# Side-chain swaps in a minibinder against an Aquiflexum lipocalin-like protein

A binder at this site faced mixed chemistry: aromatic and aliphatic side chains lay among acidic and basic ones, across strands and loops. Covering such a surface means burying its nonpolar parts without stranding a charge. The target was a lipocalin-like domain-containing protein from Aquiflexum, possibly a single domain of it, and the binder was a 71-residue helical miniprotein. All structures and binding outcomes here were computed rather than measured.

Target sequence: MDFVLIGYGINIKKNSVFWALGLVVSVSLLSCGQKEKNPLLGNWYAFEQDSTYYELYVNDTLIVLNNDNIGPIGYDYMIKENMLYISNDAGMERIWKMNEISDNYFIIEDRLESIKYYRLDLPIDFFLSIQDSVSYAEFKMGFGSRFEDNTVIQ

Starting binder: NKGSGKPPRLEYYKALLDSLALQAMGASEETQAKFNELKDRFYEVQEEAETKQEAGDKMEDIVDEAEELLA

Computed backbone of the complex, before any changes:
Amino acid sequence: MDFVLIGYGINIKKNSVFWALGLVVSVSLLSCGQKEKNPLLGNWYAFEQDSTYYELYVNDTLIVLNNDNIGPIGYDYMIKENMLYISNDAGMERIWKMNEISDNYFIIEDRLESIKYYRLDLPIDFFLSIQDSVSYAEFKMGFGSRFEDNTVIQ
Amino acid sequence: NKGSGKPPRLEYYKALLDSLALQAMGASEETQAKFNELKDRFYEVQEEAETKQEAGDKMEDIVDEAEELLA
């Protein structure tokens, strides 16, 4: 049983392994079956002129933000009217205004910044990939390739 | 500046602080108290900074202190 070892301490400054394991447990407990009323479902990316690259993986109950330096980090979230509320057990609660929402992108903003996320079509579901070490290693390699070749892919 | 990639988005620092907060949950009570002071300062930056650049600079400093605290 080695998939915990693969998530532990790999290529990040933070202890993402506990986050990833906690993420899986939390997702299983909340629910499934919501469709079409949640416009954020699916995968998204932001790569902007600030040279940082983020992916978001959104299911019924969680938003996972993934970045090369930080690694994946999960948030509980709620959408109410045009506001997005995100939090986790230890982190800061954040509130974003959702300015534009479409099938292909969405924009969130607060007082100081605005972020545009574009739809990302992934062959592998992140939430399935964390169930075993081989799948997760393959997912991480795909992330690395997208991060390194982002200008070519777009 | 660093080309088009000036300071990372503020969201980067927020996410990094959130990741450090999860790490701090496993630390001593003294370390957690110090981390909470840094988190309070981070909230103050969000409320008080007049520009994204000012916020980014201060957030970077706070995150650096938090990383050192938890190292």

Each candidate carried one or more swaps in the template, the best binder up to that point, and was compared with it.

## The second helix near target Met92

Following K39L, the target was predicted to be bound better than by the starting template. Binder Lys39 had packed against target Met92, and leucine kept that contact in a shifted pose. An uncharged side chain was plausibly a better neighbor for methionine. The swap was carried forward.

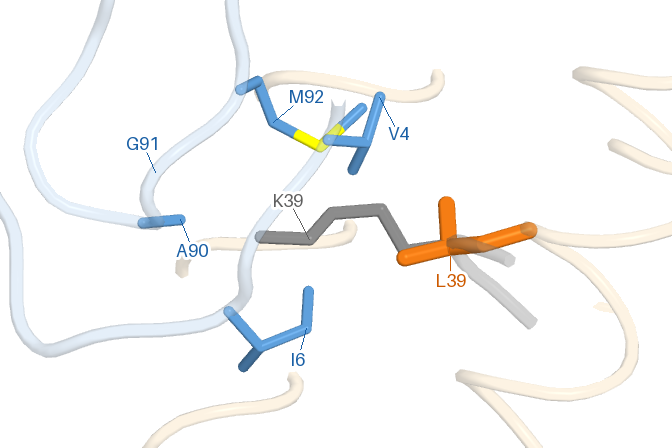
Binder swap K39L near target Ala90, Gly91 and Met92, with the old side chain gray, the new one orange and target residues blue. These views use one predicted model apiece and draw its polar contacts as dashes; the text counts only contacts that most of the models share.

With Y43W, the predicted affinity fell. Binder Tyr43 now only grazed target Phe3, and tryptophan merely brushed target Met92 and Glu93. The larger ring thus found little to cover, while binder Gln46 exchanged a hydrogen bond to target Arg94 for one to Asp110.

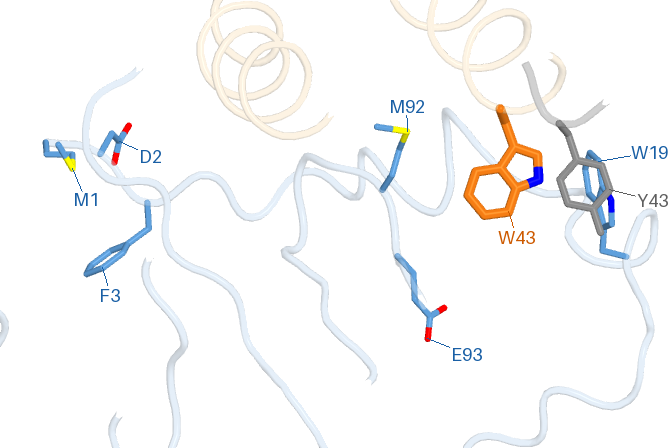
Binder swap Y43W with target Phe3, Met92 and Glu93.

## The middle of the first helix

The binder bearing K14R was expected to stick less well than the template. Binder Lys14 lay against target Arg94 and Trp96 and formed salt bridges with Asp110 and Glu113. Arginine kept these contacts but brought its positive charge close to target Arg94, which may have been a cost in this setting.

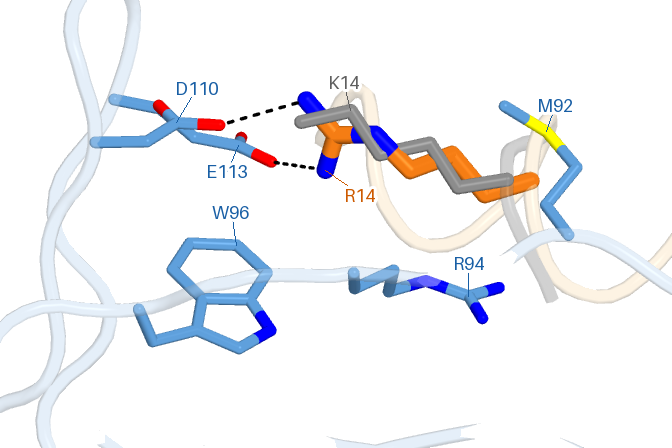
Binder swap K14R among target Arg94, Trp96, Asp110 and Glu113.

Following A15H, the modelled complex was about equally stable. Binder Ala15 had scarcely reached the target, whereas histidine packed against target Leu65, Ile70 and Ile73 and hydrogen-bonded to Tyr54 and the backbone of Leu65 and Gly71. However, the pose shifted and binder Arg9 and Tyr12 lost their packing on target Tyr54, perhaps cancelling the gain. The template was unchanged.

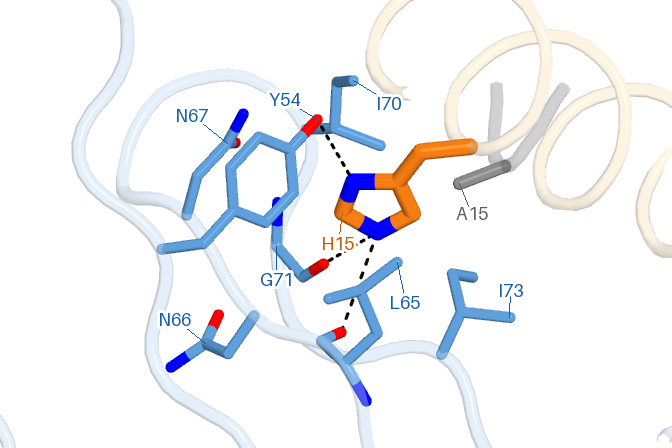
Binder swap A15H with target Tyr54, Leu65, Ile70, Gly71 and Ile73.

## The second helix and the following loop

Following Y43R, the target was predicted to be bound better than by the template. Arginine made no persistent target contact, and the tyrosine it replaced had only skimmed target Phe3, so the contacts did not explain the gain. The template now carried K39L+Y43R.

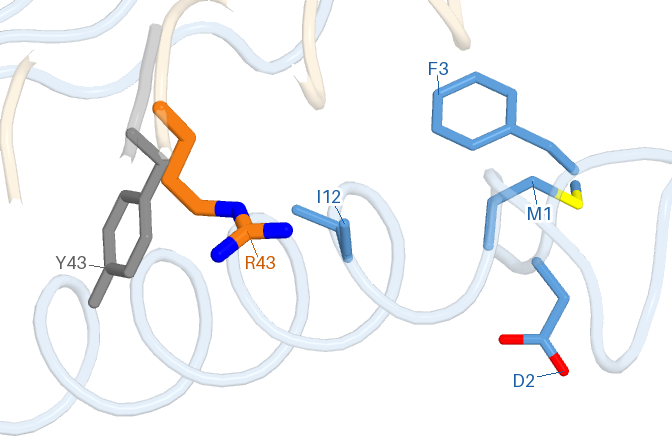
Binder swap Y43R with target Met1, Asp2 and Phe3.

With T51F, the computed affinity fell sharply. Binder Thr51, in the loop after the second helix, had lightly touched target Leu112. The phenylalanine variant could not be placed reliably on the target, so any crowding or distortion of the loop remained conjecture.

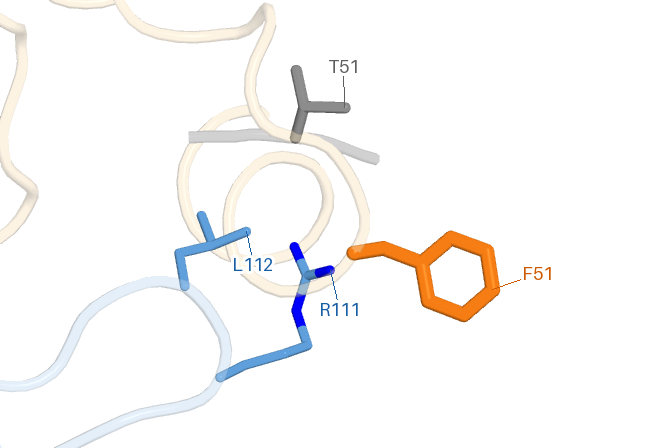
Binder swap T51F near target Arg111 and Leu112, with the variant laid onto the earlier design's pose.

## The amino terminus and first helix

The binder bearing N1E+D18L was predicted to stick far less well than the template, and it yielded no trustworthy pose. Binder Asn1 had no stable contact, but Asp18 hydrogen-bonded to target Tyr75 and formed a salt bridge with Arg94. A leucine side chain could do neither, although the effects of the two swaps could not be separated.

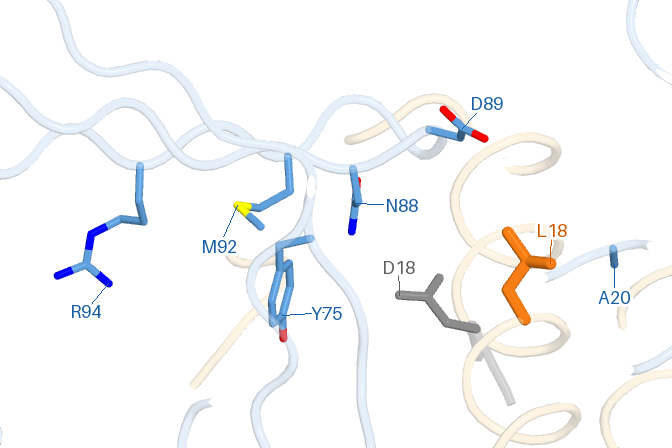
Binder swap D18L with target Tyr75, Asn88, Met92 and Arg94.

Following K14R, now made in the template containing Arg43, the modelled complex was about equally stable. Arginine again kept the salt bridges to target Asp110 and Glu113 and approached the like charge of Arg94, but no longer packed on Trp96. Binder Glu11 paired with target Arg94, as it had in the earlier K14R candidate. Arginine had offered no advantage in either background, and lysine stayed.

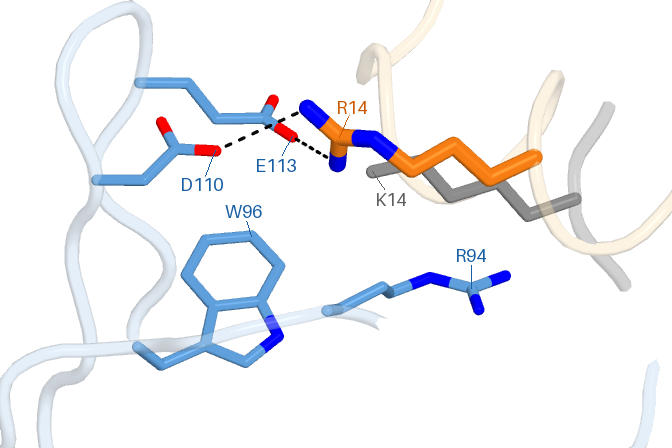
Binder swap K14R beside target Arg94, Trp96, Asp110 and Glu113.

Following N1L, the target was predicted to be bound far worse than by the template. Neither side chain at this binder position made lasting contact with the target. The pose nevertheless shifted, parting binder Glu11 from target Leu65 and Tyr117, and binder Lys14 from target Trp96. The contacts did not reveal how a terminal swap caused this.

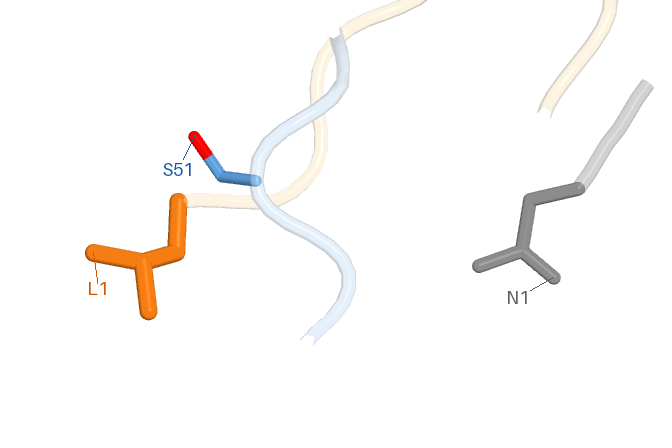
Binder swap N1L with target Ser51, with the old binder laid onto the new pose.

## The third helix near target Leu112

With A55M, the predicted affinity stayed about where it was. Methionine packed on target Leu112, which binder Ala55 had hardly reached, but binder Leu10 lost its own contact with that residue. One nonpolar contact seemed simply to have replaced another, and the swap was not kept.

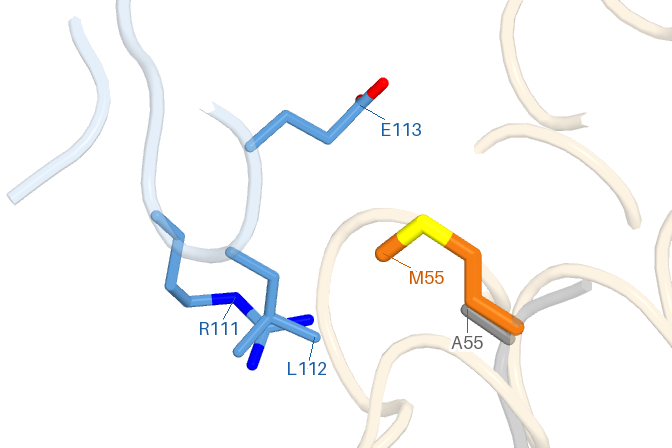
Binder swap A55M with target Arg111, Leu112 and Glu113.

## The first helix and its preceding loop

The binder bearing R9K+D18E was expected to stick about as well as the template. Binder Lys9 rested on target Asp50, giving up arginine's salt bridge to target Glu48 and its packing on Tyr54 and Ile115. Binder Glu18 preserved the hydrogen bond to target Tyr75 and the salt bridge to Arg94, suggesting that a longer acid could serve there. Neither swap was retained.

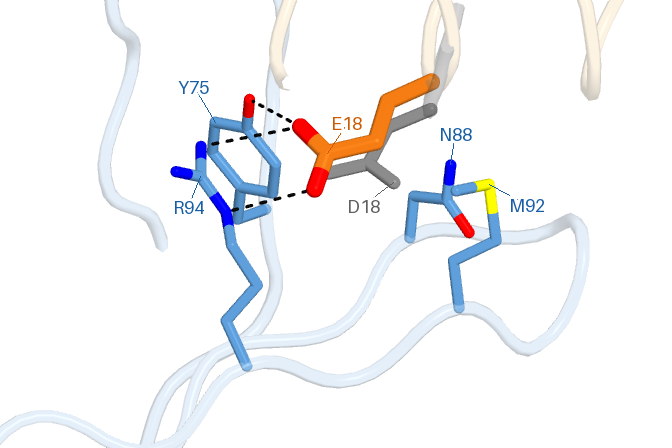
Binder swap D18E with target Tyr75, Asn88, Met92 and Arg94.

Following K14Y, the modelled complex was far less stable. Tyrosine packed on target Met92 and Arg94 in a shifted pose, without the salt bridges that binder Lys14 had made to target Asp110 and Glu113. A neutral ring was probably a poor substitute for a cation beside these acids.

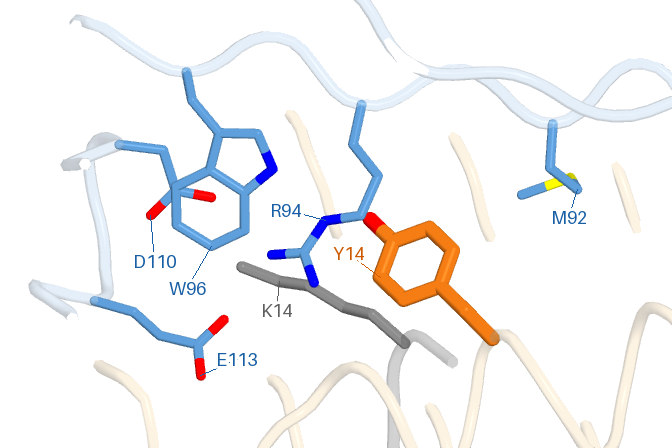
Binder swap K14Y with target Met92, Arg94, Asp110 and Glu113.

Following K14W+N36E, the target was predicted to be bound far worse than by the template. The pose shifted, and binder Trp14 lay across target Tyr75, Ile86, Met92 and their neighbors, with the salt bridges to Asp110 and Glu113 gone. Binder position 36, in the second helix, had no regular contact before or after. The result resembled K14Y, although a contribution from N36E could not be excluded.

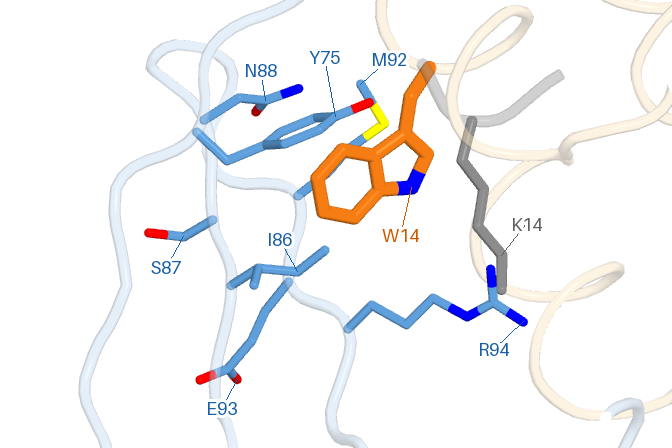
Binder swap K14W with target Tyr75, Ile86, Asn88, Met92 and Arg94.

## The two ends of the second helix

With E47Q, the computed affinity fell. Binder position 47 hydrogen-bonded to target Arg111 through its backbone, and glutamine kept that bond. Removing a negative charge near the arginine may have weakened a longer-range attraction. The pose also shifted, and binder Lys14 lost its packing on target Trp96 and its salt bridge to Glu113.

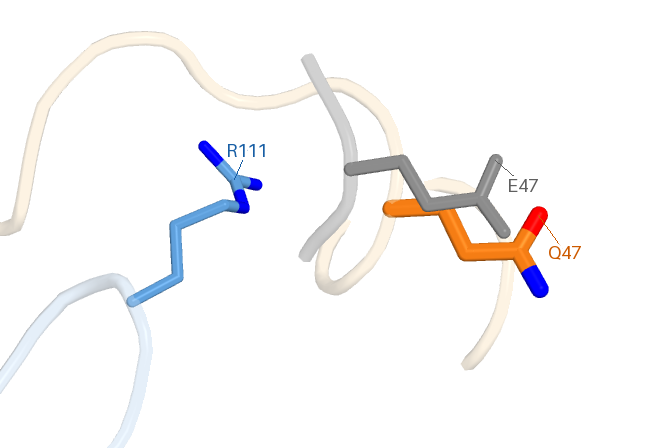
Binder swap E47Q beside target Arg111.

The binder bearing F35E was predicted to stick far less well than the template, and no dependable pose emerged. Binder Phe35 had not been in steady contact with the target, so no lost interface contact explained the result. Replacing a large nonpolar residue with an acid may instead have disturbed the packing of the binder's own helices.

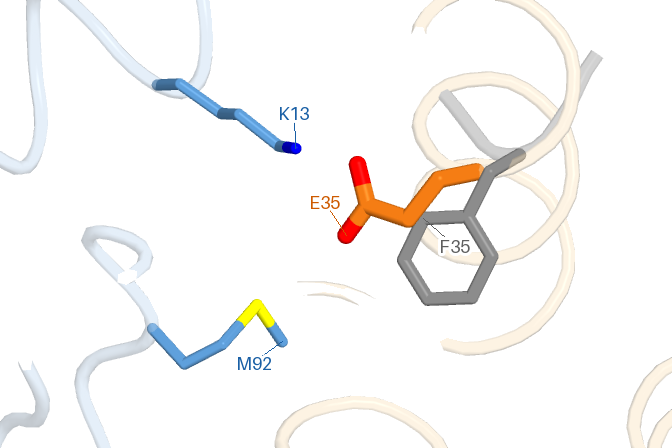
Binder swap F35E with target Lys13 and Met92, with the variant laid onto the earlier design's pose.

## The first helix along the target's strands

Following E11W, the modelled complex was less stable. Binder Glu11 had packed on target Leu65 and Ile115 and hydrogen-bonded to Tyr117. Tryptophan added packing on target Thr52 and Tyr54 but lost that hydrogen bond, while binder Arg9 left target Tyr54 and Ile115 and binder Lys14 left target Trp96. The added bulk apparently did not repay these losses.

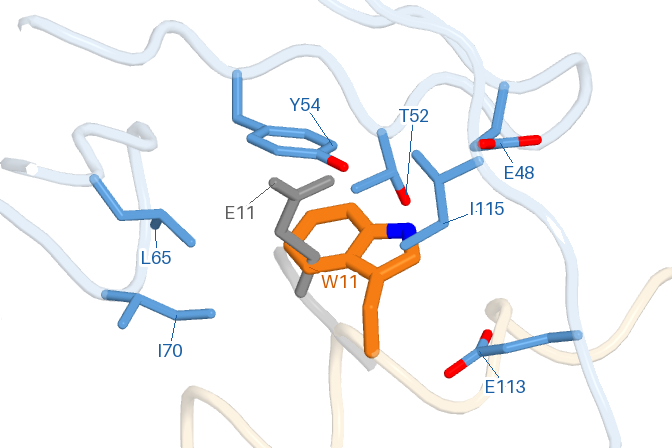
Binder swap E11W with target Thr52, Tyr54, Leu65 and Ile115.

Following E11N+A15H, the target was predicted to be bound better than by the template. Binder Asn11 packed on target Tyr54 and Ile115, and its backbone hydrogen-bonded to Glu48 as well as Glu113. Binder His15 again lay against target Leu65, Ile70 and Ile73, bonding to the backbone of Leu65 and Gly71, while binder Arg9 formed a salt bridge with target Asp50.

A smaller, neutral residue at binder position 11 may have suited the nearby target acids and left room for histidine. However, E11N was never tested alone, and A15H alone had made little difference in an earlier template, so the gain belonged to the pair. Both swaps were carried forward.

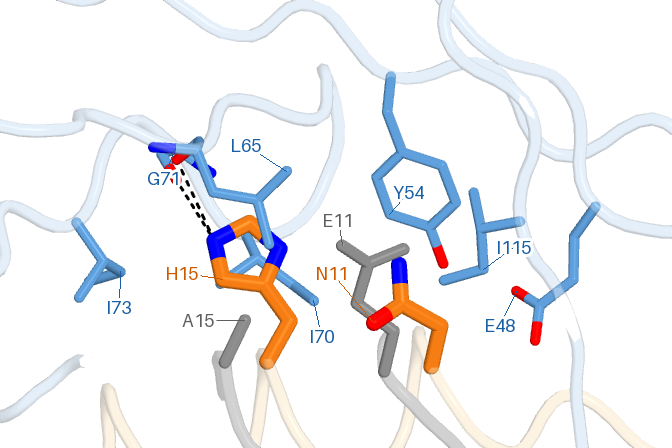
Binder swaps E11N+A15H with target Glu48, Tyr54, Leu65, Ile70, Ile73 and Ile115.

With Y12V+D18Q, the predicted affinity fell steeply, and the binder could not be positioned with confidence. Binder Tyr12 had packed on target Asn69 and Ile70, which the shorter valine might not reach. Glutamine at binder position 18 could still hydrogen-bond but could not form a salt bridge with target Arg94. Either swap, or both, could have been responsible.

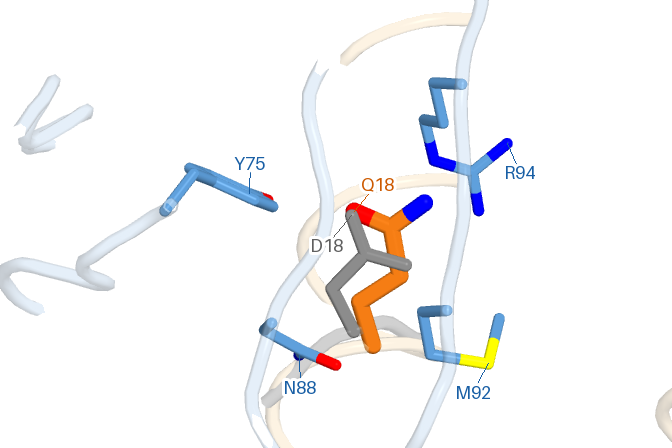
Binder swap D18Q near target Tyr75, Asn88, Met92 and Arg94, with the variant laid onto the earlier design's pose.

## The interface as a whole

The best design carried E11N+A15H+K39L+Y43R. It was predicted to bind far better than the starting binder, with a confidently modelled interface.

Final binder: NKGSGKPPRLNYYKHLLDSLALQAMGASEETQAKFNELLDRFREVQEEAETKQEAGDKMEDIVDEAEELLA

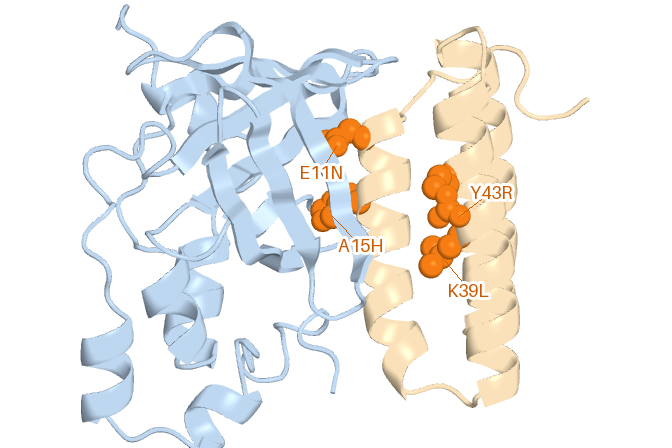
The whole final complex, with the target pale blue, the binder pale orange and the side chains that differ from the start shown as orange spheres.

The predictions favored an interface carried mainly by the binder's first helix, with charges matched to the target. Lysine suited binder position 14, beside target Asp110 and Glu113, and arginine was at best its equal. An acid appeared to suit binder position 18, facing target Tyr75 and Arg94, though every swap there came with another. Binder Asn11 and His15 were favored together, covering the target surface from Tyr54 and Ile115 to Leu65 and Ile73, with binder Tyr12 alongside on target Ile70.

In the second helix, the predictions favored leucine at binder position 39 against target Met92, arginine over an aromatic at 43, and glutamate at 47 near target Arg111. They disfavored introducing large aromatics at binder positions 11, 14, 43 and 51, an acid in place of Phe35, and leucine at the amino terminus. Added contact alone did not reliably raise predicted affinity, particularly when existing contacts were displaced.